# Designing a minibinder against a Bacillota cupin domain protein

The binder covers a largely hydrophobic surface of this Bacillota cupin domain-containing protein, spanning the target's N-terminal helices, neighbouring loops and C-terminal tail. All structures and binding effects here come from computation and await experimental testing.

Target sequence: MIGSKIKQARLNKKMTLKDLAEKTDFTAGYISQLERDIIEPSLSSLRKIATCLNVPLFAFLENTEIQTAVIHSDKRQKMQFSDSNIVYEFLTPLGSSQESSPKMVVLYVQIEPGTWSNDEWLTHSAEECIFVLRGTVDVLTRDKQYRLNDGDSLYIHENTPHKIFNPGTKKAITISAMTPAIFISNLHT

Starting binder, 88 residues: GFSKNKLFRRLMDLAKKNSFKGFLKGFRKEVLEAAKEVKTLKELINLYFVLRMVVMRFGSTNGNEKRQKEAQKNYEDLKKKVEEIYFK

Backbone model:
């Protein structure tokens, strides 16, 4: 996390905690807590540390390698991609470059009753498997409608326009697994 | 204040309305304007998240390899310019 990147940058400069504390005018105890992720720095504190270590601020936020890690349910990255109120939660990490990006993305999606996942057709070059964890959804392609209930899955071939609707009276929960890791549709060519 | 969802929506609208080159120019402008509103670590992390999602959109299977490399270079250049805002 941020703490381990601070520590690595400090060690790369051959500095002790005391050395960095003196340069930043923080206590060694404070820096130790930051490096262990016990506390989170303010933006101003992080900027001061970056300046003293002569590293870019974004270096503390970037992952240089994808590693095996737990993503706890209360720490998922979330994004809303349309005018709909549907929130997409990432079950897989994001990378910072082609070399540091995972080859798959998996999304946890909650769809309110009577709502669509998107106002427009979703099209992407990734293969997708939609699994219904809870509830019922209708997945529409241009020429067919597929009703999925608890435990059902649908494989969607690459470049197949589709939309998802919750026809039920309760919230539906789906898992979408995609490879390659491209989940945003409809970039122009 | 800074909102990652609002920035992302503006970027997706920009992508729908423009060529790839026009998108890259507008993308740079939108990100630099949004970066001026970032005040907290959480907001900076969220800005970085939006930048990474745009880069992922230009993956090899969704675009050609040349566009992917150009988008990646634009992203790296943009990170440097955002850094300059914070050190001015």

Edits always refer to the binder, while three-letter residue names refer to the target unless marked otherwise. Each variant is built on and compared with the current lead, initially the starting binder. Its edits are tested together, so explanations are inferences.

## Along the binder's third helix

The first variant combines F8S, L41K, M56L and N62D. The phenylalanine rests on Met79, Phe81 and Ile184, the leucine on Ile2, Glu40 and Pro41, and the methionine on Leu94, Ala181 and Phe183; the asparagine has no stable partner. The result is a large predicted loss. No reliable bound arrangement emerges, perhaps because polar side chains replace two hydrophobic anchors.

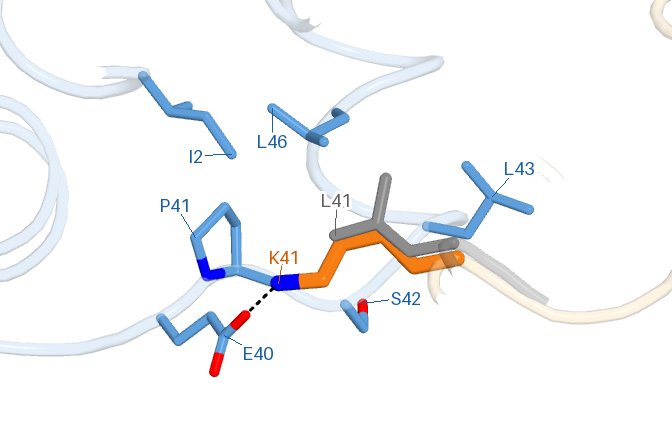
L41K near target Ile2, Pro41 and Leu43, with the old side chain gray, the new one orange and target residues blue. Dashes in these pictures mark polar contacts in a single prediction; the text counts only contacts that most of the models share.

Next come M56Q, S60N, K80W and F87M. The methionine lies against Leu94, Ala181 and Phe183, and the phenylalanine against Arg47 and Thr51; the serine and lysine lack steady contacts. A predicted gain makes this the current lead, with all four edits retained. The glutamine hydrogen-bonds to the Ala181 backbone, the asparagine meets Ile182, the tryptophan covers Pro56 and Phe58, and the new methionine keeps Arg47. Engaging previously idle positions plausibly helps.

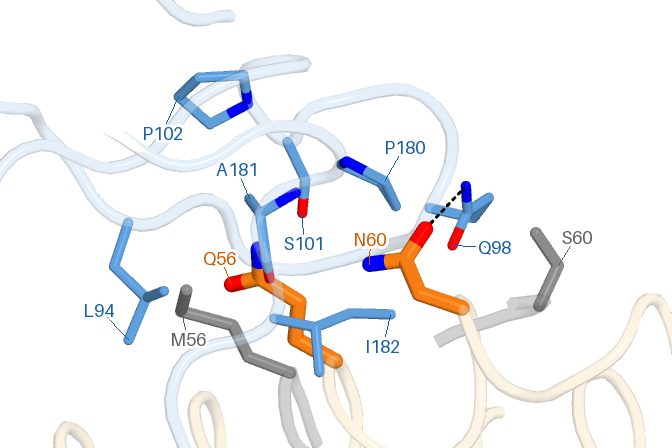
M56Q and S60N beside target Leu94, Ala181 and Ile182.

K4R, I45V, F49M and Q56N alter a lysine on Lys78 and Met79, an isoleucine grazing Leu61, a phenylalanine against Gln77, Met79, Phe90 and Leu94, and the glutamine bonded to Ala181. The predicted loss is large. Arginine preserves the lysine's contacts, but methionine misses Phe90, and asparagine may be too short for the backbone bond.

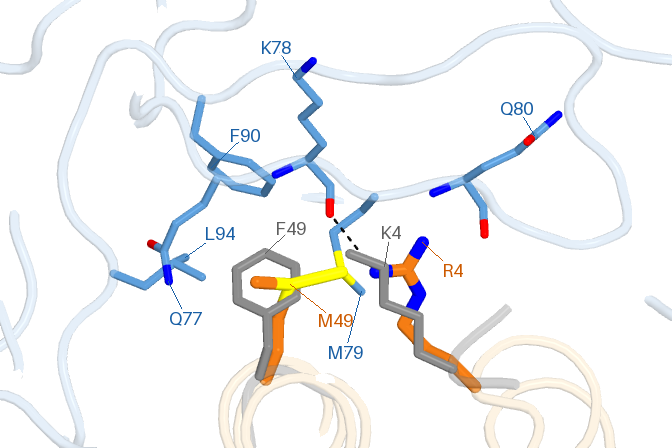
F49M and K4R with target Lys78, Met79, Phe90 and Leu94.

## The target's helices and adjoining loops

K4T, R57E, E83F and Y86W form the next variant. Beforehand, the lysine bonds to the Lys78 backbone, the arginine to that of Ser185, and the glutamate to those of Leu57 and Phe58, while the tyrosine skims Arg47. Again there is a large predicted loss. The new glutamate bonds to the tail and tryptophan packs on Arg47 and Leu57, but threonine and phenylalanine give up their predecessors' backbone bonds, a likely cost.

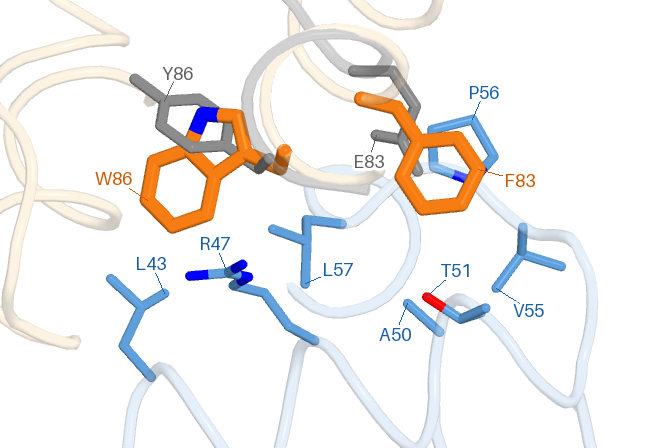
E83F and Y86W near target Arg47, Pro56 and Leu57.

In L41H, F49Y and Q68Y, the outgoing leucine touches Pro41 and Leu43, the phenylalanine sits by Met79 and Phe90, and the glutamine hydrogen-bonds to Gln98. This brings a large predicted loss. Histidine adds a bond to the Pro41 backbone, but the tyrosines let go of Met79, Phe90 and Gln98. A hydroxyl may fit poorly in the hydrophobic site around binder position 49.

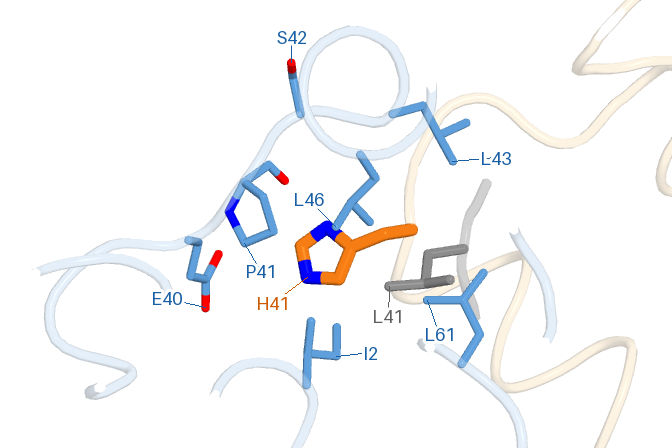
L41H among target Ile2, Pro41, Leu43 and Leu46.

L41V, L44Y, N46S and Q68V replace leucines on Pro41 and Leu43 and on Leu57 and Leu61, an asparagine brushing Gln77, and the glutamine bonded to Gln98. A predicted loss follows. Tyrosine reaches the Phe58 backbone but may be too bulky here, and valine cannot hydrogen-bond to Gln98.

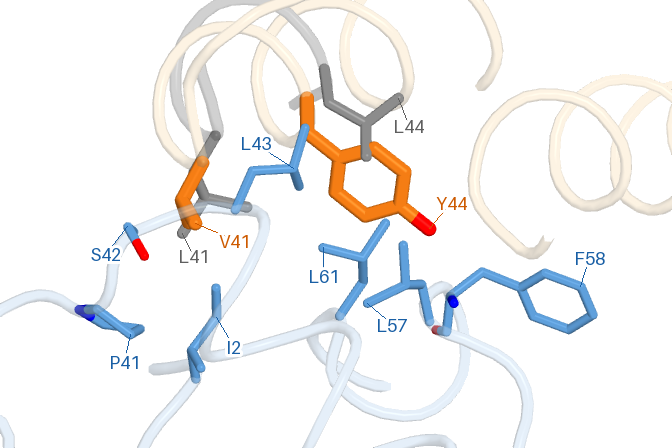
L41V and L44Y with target Pro41, Leu43, Leu57 and Leu61.

R9I, L44F and R52W remove a salt bridge to Asp83, the leucine on Leu57 and Leu61, and an arginine lying along Leu94 to Ser96. The variant shows a predicted loss. Tryptophan adds bonds to Gly95 and Ser101, yet binder Gln72 leaves Ser96 and Ser97, suggesting that the large ring disturbs its surroundings.

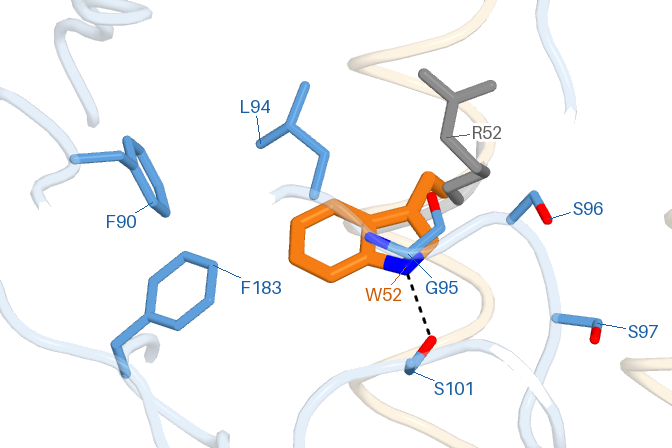
R52W beside target Leu94, Gly95, Ser101 and Phe183.

## The target's C-terminal tail

K16Q, R57T and Y86I exchange an unengaged lysine, the arginine along Ile184 to Leu187, and a tyrosine skimming Leu43, Arg47 and Leu57. With a predicted gain, all three edits enter the current lead. Threonine packs on Ile182 and Ile184 and bonds to the backbone of Phe183 and Ile184, while isoleucine settles on Leu43. Glutamate at binder position 57 makes the same bonds in a losing variant, so threonine's small size and neutrality may also matter.

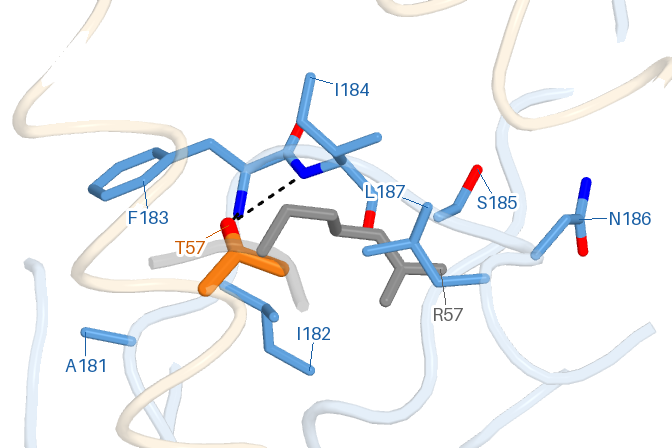
R57T along target Ile182, Phe183 and Ile184.

N18R, T57A, F58L and E83I affect a free asparagine, that threonine, a phenylalanine on Leu187, and the glutamate bonded to Leu57 and Phe58. Here the outcome is a large predicted loss. Leucine still meets Leu187, but alanine and isoleucine cannot form side-chain hydrogen bonds, probably weakening two separate attachment points.

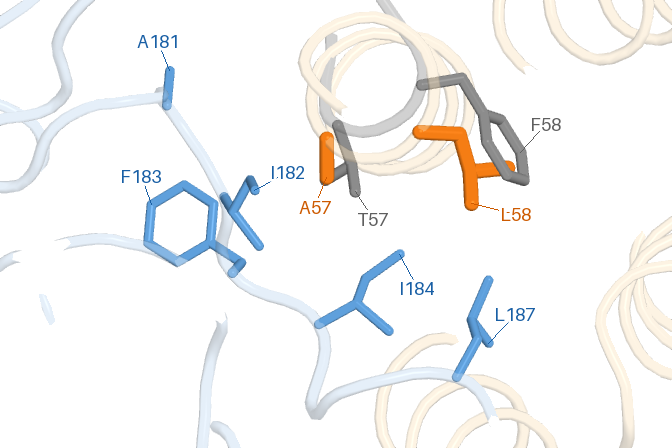
T57A and F58L near target Phe183, Ile184 and Leu187.

## Hydrophobic patches and their rims

K4Q, F20L, L41I and T61Q change the lysine bonded to Lys78, a phenylalanine grazing Leu187, the leucine among Pro41, Leu43 and Leu46, and a threonine barely reaching His188. Predicted binding is about unchanged, and the current lead stays. Glutamine keeps the Lys78 bond and isoleucine much of the packing, so both seem adequate substitutes.

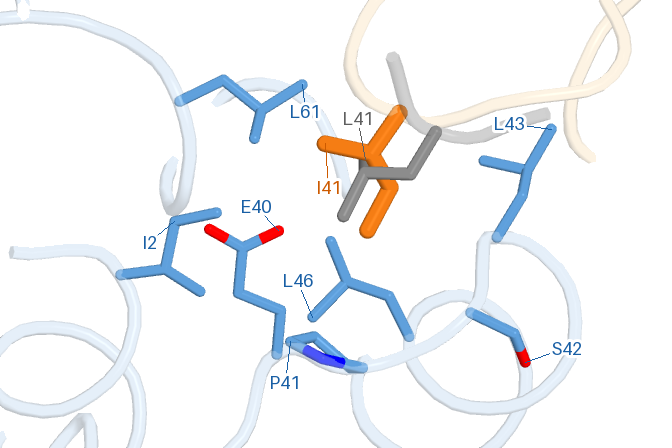
L41I against target Pro41, Leu43 and Leu46.

With F23H, L41H, Q68E and K79R, the residues replaced are a phenylalanine on Leu187, the same leucine, the glutamine on Gln98 and a lysine paired with Glu62. They yield a predicted loss. Arginine keeps the salt bridge, but the Leu187 contact disappears and the binder shifts, breaking its first helix's bonds to Lys78 and Gln80. Histidine may be too polar for either hydrophobic site.

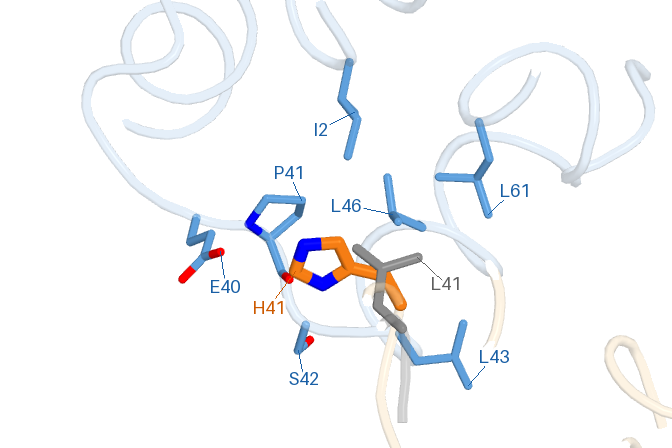
L41H beside target Ile2, Pro41 and Leu46.

F8Y, K17N and R52G replace the phenylalanine on Met79, Phe81, Phe183 and Ile184, a free lysine, and the arginine along Leu94 to Ser96, now bonded to Leu61. There is no clear predicted change, and the edits are dropped. Tyrosine retains Met79 and Phe81 and bonds to the Phe183 backbone. Glycine gives up most contacts, hinting that the arginine is dispensable.

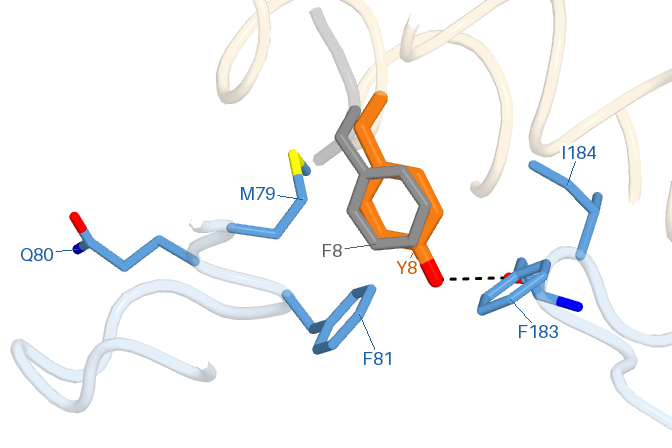
F8Y with target Met79, Phe81 and Phe183.

N18A, R67F, Y75Q and E83M involve a free asparagine, an arginine grazing His188, a tyrosine grazing Glu62 and Ser96, and the glutamate bonded to Leu57 and Phe58. A predicted loss results. Methionine packs on Pro56 and Phe58 but makes no backbone bonds, the likeliest cause.

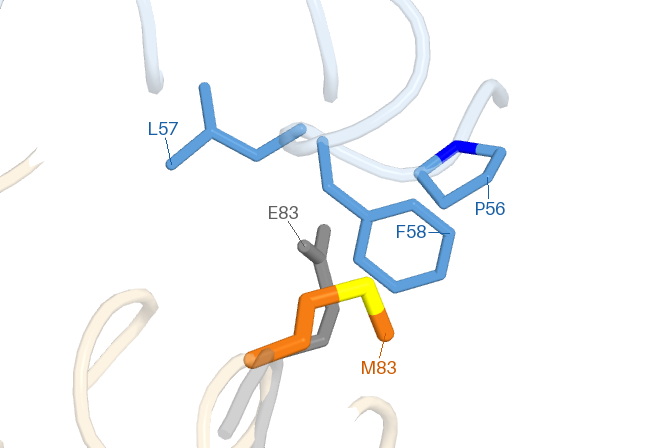
E83M at target Pro56, Leu57 and Phe58.

N5A, F49W, M53L and E83N replace an asparagine bonded to Gln80, a phenylalanine and a methionine both on Met79 and Phe90, and that glutamate. The prediction is essentially level, so the current lead stands. Tryptophan keeps the phenylalanine's partners, leucine holds Phe90 and Phe183, and the new asparagine still bonds to Leu57, apparently preserving what matters.

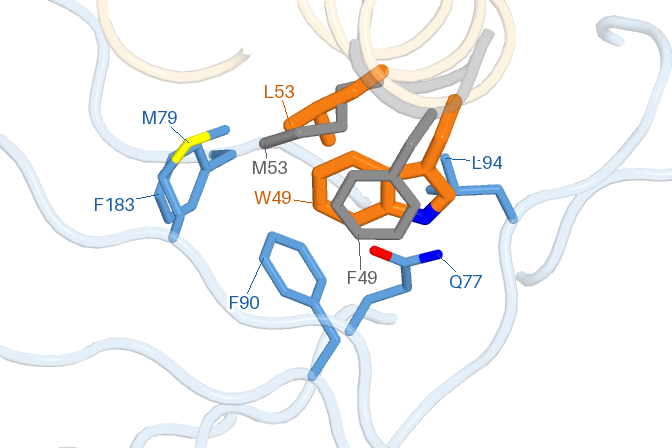
F49W and M53L against target Met79, Phe90, Leu94 and Phe183.

F23I, T40V, L44A and V54F alter the phenylalanine on Leu187, a threonine brushing Leu43, the leucine on Leu57 and Leu61, and a valine near Ile184. Together they give a predicted loss. The new phenylalanine reaches Leu187, but isoleucine loses it, the binder's Thr57 loses its Phe183 bond, and alanine is probably too small to fill its site.

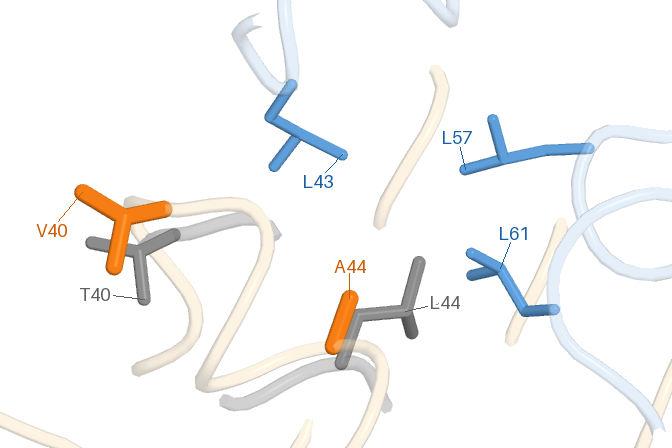
L44A and T40V near target Leu43, Leu57 and Leu61.

## The resulting interface

The best design carries K16Q, M56Q, R57T, S60N, K80W, Y86I and F87M. It has a confidently modelled interface and a large predicted gain over the start.

Final sequence: GFSKNKLFRRLMDLAQKNSFKGFLKGFRKEVLEAAKEVKTLKELINLYFVLRMVVQTFGNTNGNEKRQKEAQKNYEDLKWKVEEIIMK

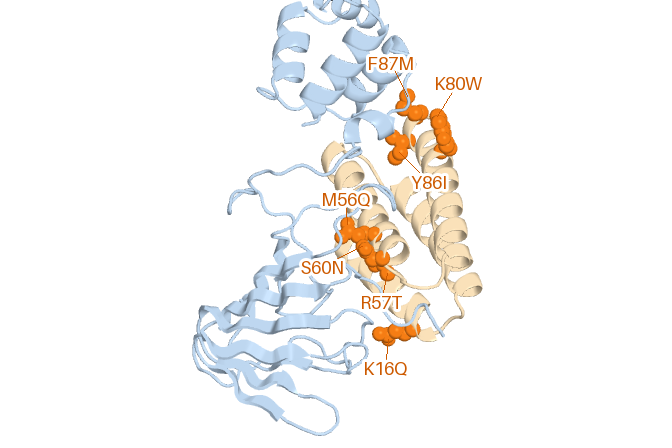
The final complex, with the target pale blue, the binder pale orange and side chains that differ from the start as orange spheres.

The predictions favor hydrophobic anchors combined with hydrogen bonds to the target's backbone. Around Met79, Phe81 and Phe90, they favor aromatics at binder positions 8 (phenylalanine or tyrosine) and 49 (phenylalanine or tryptophan), with methionine or leucine at 53. The target's helices suit leucine or isoleucine at binder position 41, leucine at 44 and tryptophan at 80, while Leu187 suits phenylalanine at 23.

For backbone bonds, the favored binder residues are Gln56, Thr57 and Asn60 facing the target's Ala181 to Ile184 stretch and nearby loop, and glutamate or asparagine at 83 facing Leu57. Although no edit is tested alone, the predictions argue against nonpolar residues at binder position 83, lysine or histidine at 41, aromatics or alanine at 44, and replacing the glutamine at 68.